Supplementary note: mutants of a minibinder against a Streptomyces amine oxidase

The target was an amine oxidase from unclassified Streptomyces, and the sequence used may be one domain of it: MADLKATVTWTDVREALPREGVPVAAAITGRYPAGSEDGDAAPGEEFWLVATMYFTPRHFDNGEVTRDCFVDSDGVIRFPCTPGSDGGVTHWAELPTLPGTRTHFLGGEEVGPALRNAWRTASDT
The binder was a minibinder of 83 residues, which began as: SPSLELLRKARVRYRGREYRVAVFRDPLGQLRVAVSPVEDPDAASFVPNTEVFLNDDGSVEVINDDFILVIDPDGNYRLRPRR

Predicted structure:
Amino acid sequence: MADLKATVTWTDVREALPREGVPVAAAITGRYPAGSEDGDAAPGEEFWLVATMYFTPRHFDNGEVTRDCFVDSDGVIRFPCTPGSDGGVTHWAELPTLPGTRTHFLGGEEVGPALRNAWRTASDT
Amino acid sequence: SPSLELLRKARVRYRGREYRVAVFRDPLGQLRVAVSPVEDPDAASFVPNTEVFLNDDGSVEVINDDFILVIDPDGNYRLRPRR
């Protein structure tokens, strides 16, 4: 039994959004360019990219606040959307941990709570 | 959190706005910078595309295309335009 296994459940963003600041697998919808190489002109088939992102109700970017968005480690912002949209997040899944281990997630790791904690006194701990 | 160690923080005034800035070390030892406006503390993000250095004197430098920010251990800071 050398392999470790974990179950992944995809959640539709319309049913629930992930907890703020926790990295998740985000399913990003897109379309192949229609007729790009052979001129068949059919609408591009929809596909999904999977990337690690975190959800935040408020994201600071270049002096502006963006609400209810997913953000990746490069600062790319994507929005919850329905299938058929362009570049939005339709589903998310909890990232697996290694069963029986101490697993930490990097990127998007609770930036809001970490910053709030950094600016609070430690008197209530 | 256990995964982020606070190294430095400062309240920084930049282009007419005041920001809460914190520098963390992640579990692999890399430095990360988080920022939020003082008037909207829930609008927080890690700052991408910056170089962050911990100097021998304990200060932290945060460098991007627009500025160099230096935060001392006591929370004082210096901010200057990029040369």
């Amino acid at each position: 039994m050398a392999d470790l296994k974990a179950t992944v459940t995809w959640t539709d963003v319309r049913e629930a959004l992930p907890r703020e600041g926790v990295p998740v697998a985000a399913a990003i919808t897109g379309r192949y360019p229609a007729g790009s190489e052979d001129g068949d002109a059919a609408p591009g088939e929809e596909f999904w990219l999977v990337a690690t992102m975190y959800f935040t109700p408020r994201h600071f970017d270049n002096g502006e606040v963006t609400r209810d968005c997913f953000v990746d480690s490069d600062g790319v912002i994507r929005f919850p959307c329905t299938p058929g949209s362009d570049g939005g997040v339709t589903h998310w899944a909890e990232l697996p941990t290694l069963p029986g281990t101490r697993t930490h997630f990097l990127g998007g790791e609770e930036v809001g709570p970490a910053l709030r904690n950094a600016w609070r006194t430690a008197s209530d701990t | 959190s256990p995964s982020l160690e606070l190294l430095r923080k400062a309240r920084v005034r930049y282009r007419g706005r005041e920001y809460r800035v914190a520098v963390f070390r992640d579990p692999l030892g890399q430095l990360r910078v988080a920022v939020s406006p003082v008037e909207d503390p829930d609008a927080a993000s890690f700052v991408p595309n910056t170089e962050v250095f911990l100097n021998d004197d304990g200060s932290v430098e945060v460098i991007n295309d627009d500025f160099i920010l230096v935060i001392d251990p006591d929370g004082n800071y210096r901010l200057r335009p990029r040369r």
None of the binders described here was made or tested in a laboratory; the structures are computed models, and every effect on binding is a prediction.

Under the Ala44 to Trp, Asn64 to Tyr and Asp65 to Arg mutant, interaction with the target was predicted to be favoured over the current lead, at this point the starting design. Ala44, on a binder strand, had only grazed the target. Trp44 hydrogen-bonded to the target's Glu20 and packed against its Tyr54, Val111, Gly112 and Leu115, while the backbone at 44 paired with that of Arg58 and Phe60. Tyr64 touched nothing, and Arg65 came only lightly near the target's Asn62. The larger aromatic surface at 44 probably helped, but the three swaps were not separated. All three were carried forward.

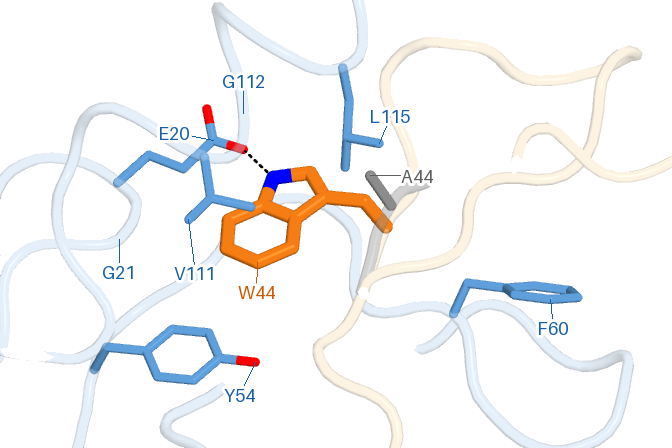
Close-up of Ala44 to Trp, with the old side chain in gray, the new one in orange and the target's Glu20, Gly21, Tyr54, Phe60, Val111, Gly112 and Leu115 in blue. Throughout, dashed lines are the polar contacts of just the one model drawn; only those that persist from model to model count as bonds in the text.

Predicted binding after Asp40 to Gln was far worse than that of the current lead. Asp40 lay in a binder loop, where its negative charge formed a salt bridge with the target's Arg58. Gln is of similar size but neutral, so it could not have kept that salt bridge, which is the likely reason for the loss. The mutant's modelled placement on the target was too uncertain for its new contacts to be read. Asp40 was kept.

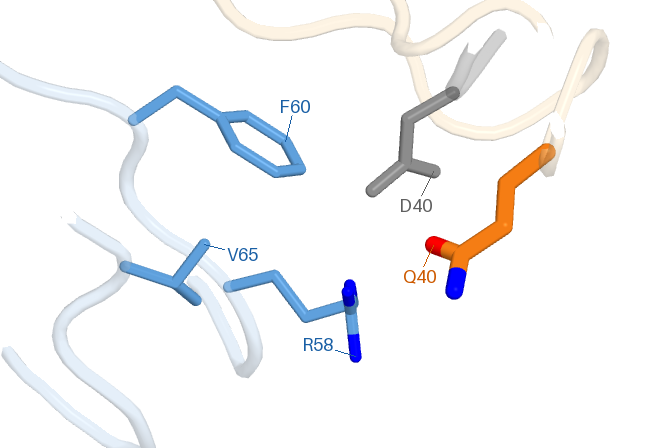
Close-up of Asp40 to Gln, with the target's Arg58, Phe60 and Val65.

For Lys9 to Phe, the comment is that the swap was predicted to help binding. Lys9, on the binder's first strand, had hydrogen-bonded through its side chain to the backbone of the target's Ala118 and packed against Ala118 and Trp119. Phe9 gave up the hydrogen bond and the Trp119 contact but still packed on Ala118. Elsewhere, binder Arg11 lost Trp119, Arg17 lost a hydrogen bond to the backbone of Gly63, and the side chain of Ser3 exchanged Glu110 for His104 as its partner. An apolar ring may simply have suited the apolar Ala118 better than a charged chain did. Phe9 joined the current lead.

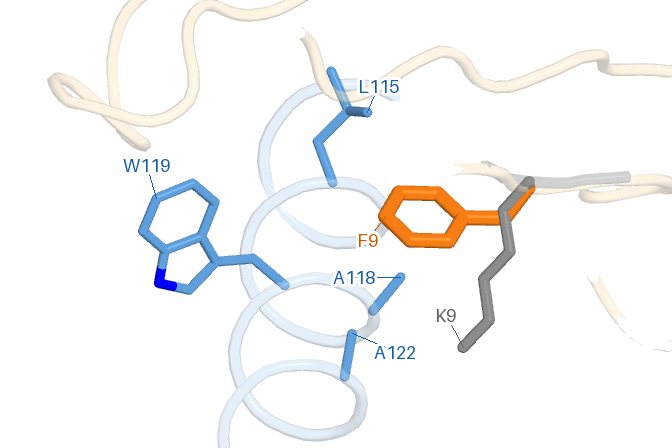
Close-up of Lys9 to Phe, with the target's Leu115, Ala118, Trp119 and Ala122.

It was Pro2 to His, Val35 to Phe and Ser45 to Ile that were evaluated next, together, and the result was predicted to be a far looser binder of the target than the current lead. Ser45, on a strand, had used its side chain to hydrogen-bond to the backbone of the target's Phe60. Ile45 packed on His59, Phe60 and Asp61 instead. Phe35 held Phe60 less closely than Val35 had, and His2 held Glu110 less closely than Pro2 had. One plausible cause is that Ile, being apolar, could not replace the serine's hydrogen bond, but the shares of the three swaps are unknown. None was kept.

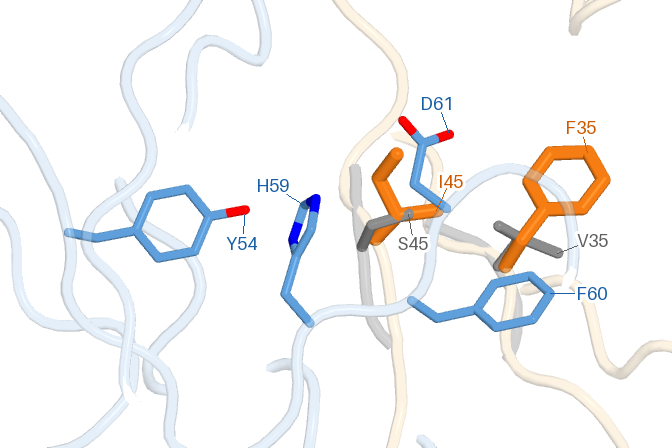
Close-up of Ser45 to Ile and Val35 to Phe, with the target's Tyr54, His59, Phe60 and Asp61.

Under the Pro2 to Ile, Arg20 to Gln and Ala43 to Ile mutant, interaction with the target was predicted to be strongly disfavoured. In the current lead, loop residue Pro2 packed on the target's Glu110, strand residue Arg20 lay along Leu115 and Trp119, and loop residue Ala43 sat against Val65. The model did not settle on a trustworthy arrangement for the mutant, so the fate of these contacts is unknown. Ile is bulkier than Ala, and crowding at 43 is one possibility, but nothing here singles out a swap. The current lead stood.

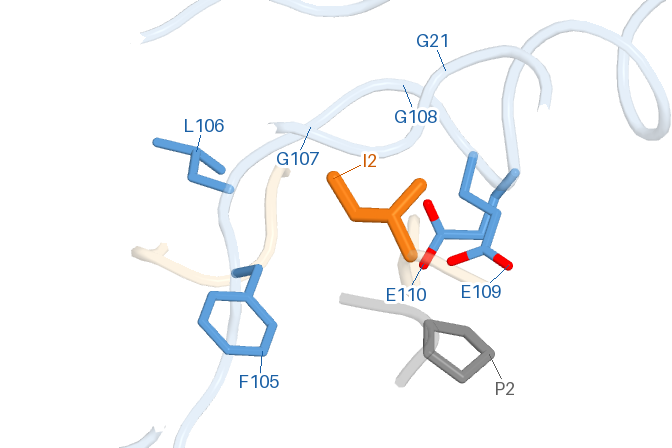
Close-up of Pro2 to Ile, the mutant laid onto the earlier design's pose, with the target's Gly21, Phe105, Leu106, Gly107, Gly108, Glu109 and Glu110.

Predicted binding after Pro41 to Phe was about on par with that of the current lead. Pro41 sat in a binder loop against the target's Trp119, and Phe41 packed on the same residue. Around it, binder Ala43 picked up a contact with Arg58 while Trp44 lost one with Gly112. Both side chains are apolar and met the same partner, which may be why so little changed. Pro41 was retained.

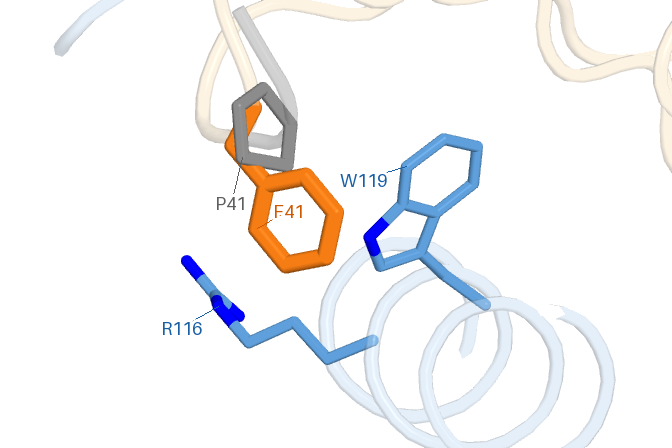
Close-up of Pro41 to Phe, with the target's Arg116 and Trp119.

For Ser1 to Lys, the comment is that the swap was predicted to matter little for binding. Ser1, at the start of the binder chain, had no steady contact with the target. Lys1 brought a positive charge close to the target's Arg102, which is also positive. That pairing offers no attraction, yet the predicted cost was negligible, perhaps because Ser1 had no contact to lose. Ser1 was retained.

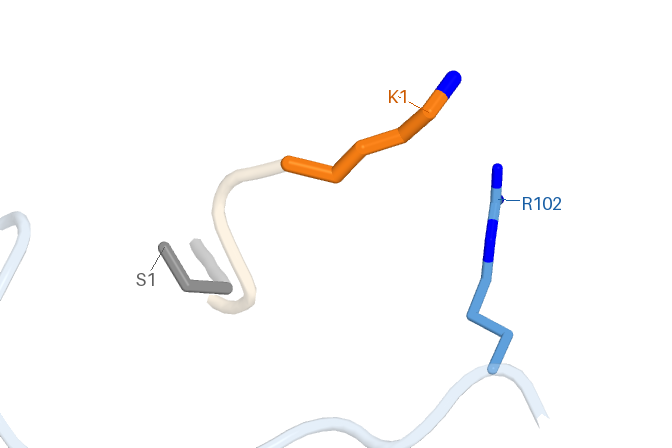
Close-up of Ser1 to Lys, the old binder laid onto the new pose, with the target's Arg102.

It was Pro41 to Val that was evaluated next, and the resulting binder was predicted to be about as tight a binder of the target as the current lead. Val41 left the target's Trp119 and packed on Arg116 instead. Binder Arg11 took up a contact with Trp119, while Trp44 no longer packed on Glu20. Val is smaller than Phe but likewise apolar, and neither swap at this loop position shifted the prediction noticeably. Pro41 stayed.

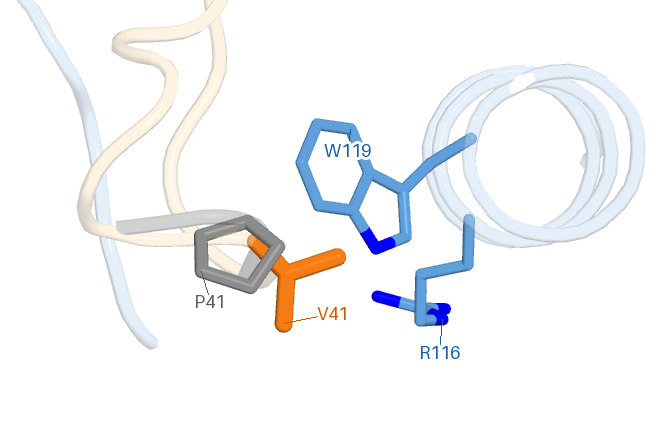
Close-up of Pro41 to Val, with the target's Arg116 and Trp119.

Under the Arg17 to Pro, Arg20 to Tyr and Trp44 to Asn mutant, interaction with the target was predicted to be strongly disfavoured. Asn44 kept the backbone pairing with the target's Arg58 and Phe60 and still touched Leu115, but the contacts with Glu20, Tyr54, Gly108, Val111 and Gly112 were gone. Tyr20 kept Trp119 and lost Leu115, and Pro17 lost the light contacts Arg17 had made with Phe60 and Gly63. Asn is small and polar, so the lost aromatic surface at 44 probably contributed, though the swaps were made together. None was kept.

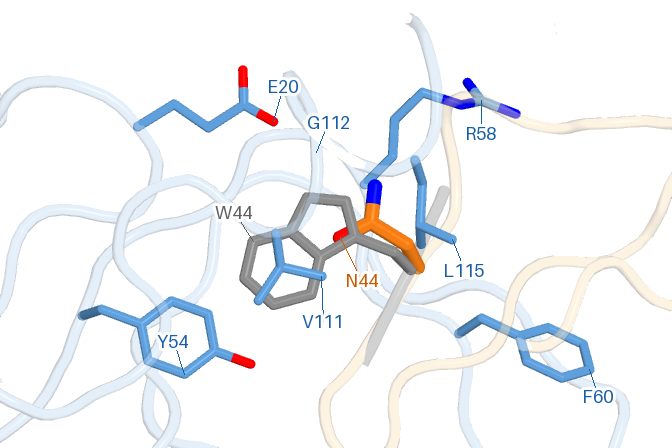
Close-up of Trp44 to Asn, with the target's Glu20, Tyr54, Arg58, Phe60, Val111, Gly112 and Leu115.

Predicted binding after Phe24 to Gly, Arg32 to Glu and Pro37 to Asp was far worse than that of the current lead. All three positions lie on binder strands. Phe24 had packed on the target's Val111 and Ala114, Pro37 on Phe60, and Arg32 had lightly met Leu106. The mutant's modelled pose was not reliable enough to show what replaced them. Gly has no side chain to fill the place of Phe, and Asp puts a charge where Pro had met an aromatic ring; either could have hurt. The current lead was unchanged.

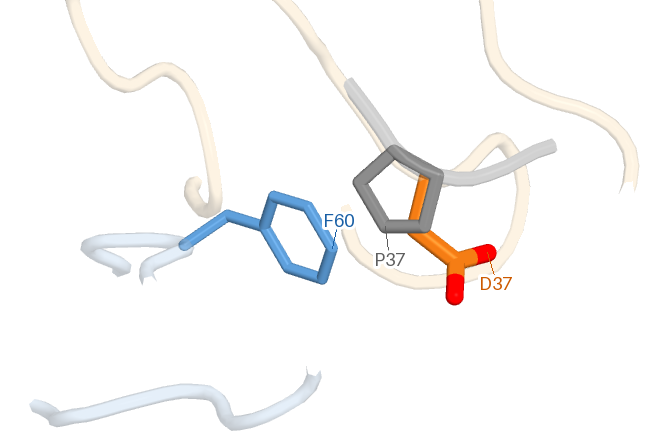
Close-up of Pro37 to Asp, the mutant laid onto the earlier design's pose, with the target's Phe60.

For Trp44 to Phe, the comment is that the swap was predicted to hurt binding badly. This was a single swap, so the effect belongs to position 44. Phe44 still packed on the target's Gly108, Val111 and Leu115, but it lost the hydrogen bond to Glu20, the packing on Glu20, Tyr54 and Gly112, and the backbone hydrogen bond with Arg58. Nearby, binder Phe46 lost Tyr54. The side chain of Phe is smaller than that of Trp and has no hydrogen-bonding group, which would account for the loss at Glu20. Trp44 was retained.

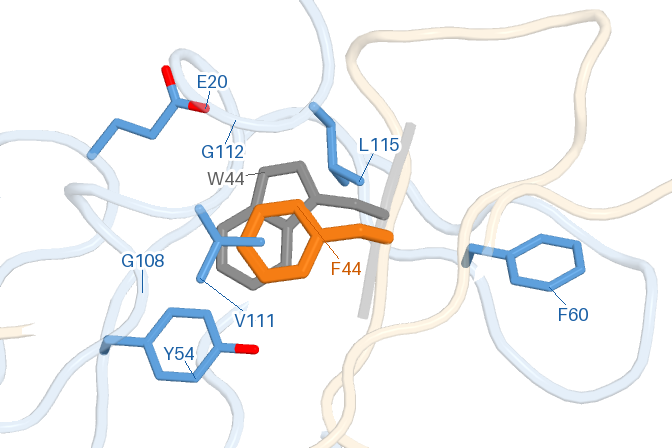
Close-up of Trp44 to Phe, with the target's Glu20, Tyr54, Phe60, Gly108, Val111, Gly112 and Leu115.

It was Glu39 to Asp that was evaluated next, and the resulting binder was predicted to be about as tight a binder of the target as the current lead. Glu39 sat in a loop without steady contact with the target, and so did Asp39. The swap kept the negative charge and shortened the side chain, and with no partner at stake, little change would be expected. Glu39 stayed.

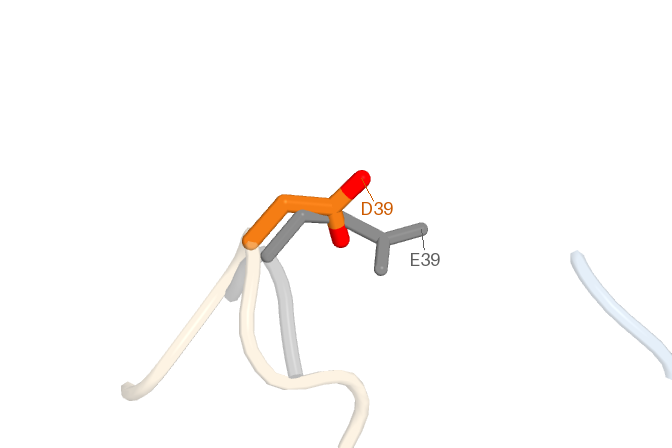
Close-up of Glu39 to Asp, with no target residue close enough to be drawn.

Under the Ser3 to Asn, Phe9 to Trp and Phe24 to Tyr mutant, interaction with the target was predicted to be strongly disfavoured. Asn3 kept a hydrogen bond to the target's His104 and the backbone one to Glu110, but lost the packing on His104 and the side-chain hydrogen bond to the backbone of Phe105. Trp9 left Ala118 and only brushed Ala122. Tyr24 held Val111 but not Ala114. The larger ring at 9 may have fitted poorly beside Ala118, though the joint result cannot be assigned to any one swap. None was kept.

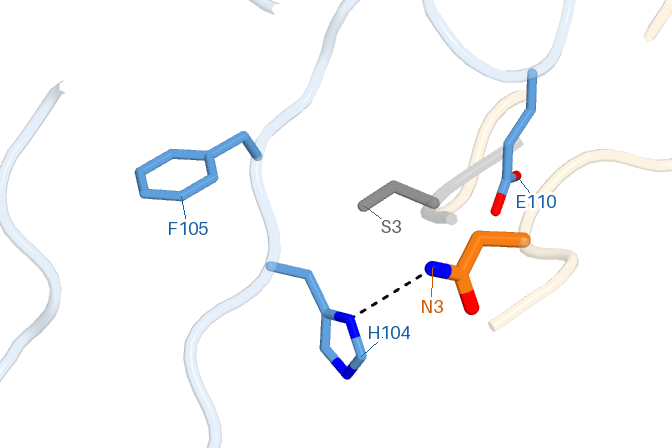
Close-up of Ser3 to Asn, with the target's His104, Phe105 and Glu110.

Predicted binding after Trp44 to Ala was far worse than that of the current lead. Again this was a single swap. Ala44 only skimmed the target's Val111, Gly112 and Leu115, and both the hydrogen bond to Glu20 and the backbone pairing with Arg58 and Phe60 disappeared. Binder Pro2 and Ser3 also lost contacts with Glu110. Binder Phe9 gained Trp119, and Arg17 gained a hydrogen bond to the backbone of Gly63, but these did not compensate. Ala is probably just too small to cover this surface. Trp44 was retained.

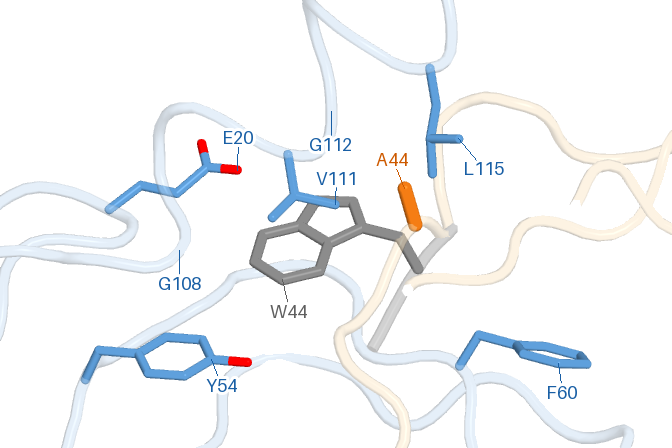
Close-up of Trp44 to Ala, with the target's Glu20, Tyr54, Phe60, Gly108, Val111, Gly112 and Leu115.

For Pro48 to Met, the comment is that the swap was predicted to help binding. Pro48 lay in a binder loop and packed on the target's Asp74; Met48 packed on the same residue, and no other contact changed. The contacts therefore do not explain the gain. Met is longer and more flexible than Pro, which may have allowed a better fit, but that is a guess. Met48 joined the current lead.

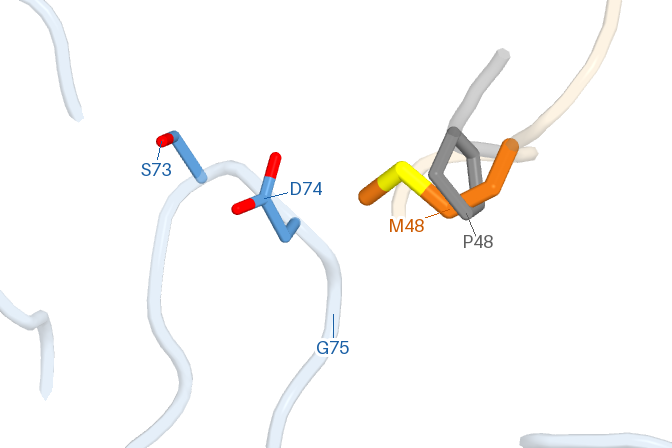
Close-up of Pro48 to Met, with the target's Ser73, Asp74 and Gly75.

It was Val33 to Ala, Ser45 to Gly and Phe46 to Arg that were evaluated next, together, and the result was predicted to be a far looser binder of the target than the current lead. Gly45 lost the side-chain hydrogen bond to the backbone of the target's Phe60. Arg46 touched the same residues as Phe46 had, namely Tyr54, Gly107, Gly108 and Val111, but brought a positive charge to them. Position 33 made no steady contact before or after. The missing hydrogen bond at 45 is a reasonable suspect, without being proven. None was kept.

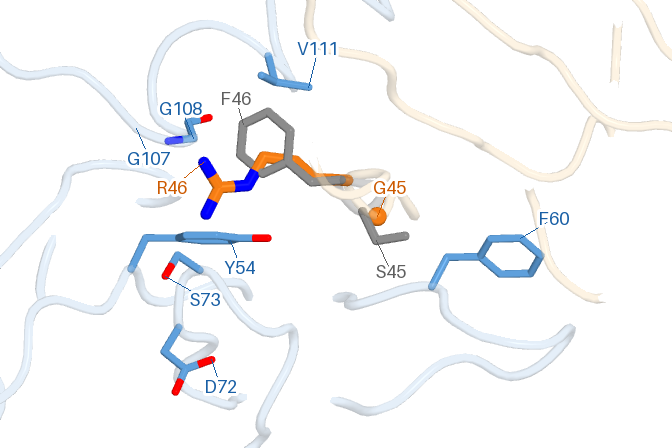
Close-up of Phe46 to Arg and Ser45 to Gly, with the target's Tyr54, Phe60, Asp72, Ser73, Gly107, Gly108 and Val111.

The best design overall was thus the current lead carrying Phe9, Trp44, Met48, Tyr64 and Arg65, predicted to bind far better than the starting design: SPSLELLRFARVRYRGREYRVAVFRDPLGQLRVAVSPVEDPDAWSFVMNTEVFLNDDGSVEVIYRDFILVIDPDGNYRLRPRR

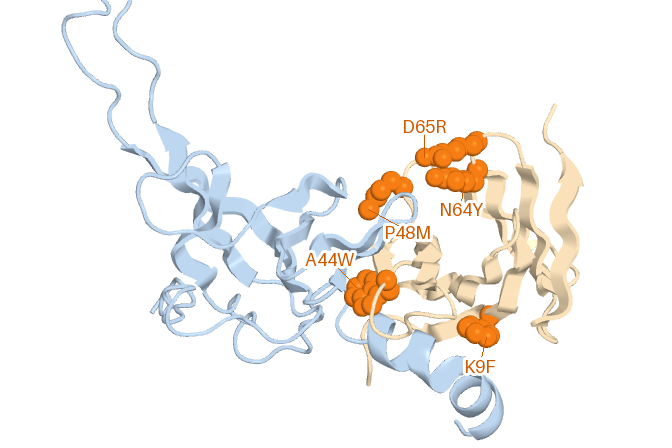
The whole final complex, with the target in pale blue, the binder in pale orange and the side chains that differ from the start as orange spheres.

Taken together, the predictions favor a binder that places Trp at 44, against the target's Glu20, Tyr54, Val111, Gly112 and Leu115. Phe and Ala each failed there alone, so both size and hydrogen bonding appear to count. They also favor a negative charge at 40 to meet Arg58, since neutral Gln alone was costly; Asp42 formed a similar salt bridge with Arg116 but was never varied. Position 9 favored apolar Phe over Lys beside Ala118, while Trp there remains doubtful, having been tried only in company. Ser45 is best left able to hydrogen-bond to the backbone of Phe60: Ile and Gly both lost that bond, although always alongside other swaps. With the same caution, Phe24, Val35, Pro37 and Phe46 are best kept apolar and close to their present size, and Pro2 and Ser3 left as they are near Glu110 and His104. Met was favored at 48 for reasons the contacts do not show. Positions 1, 39 and 41 tolerated the swaps tried and offered little to gain. What to avoid is removing the charge at 40, shrinking the side chain at 44, or placing charged groups on the apolar patches.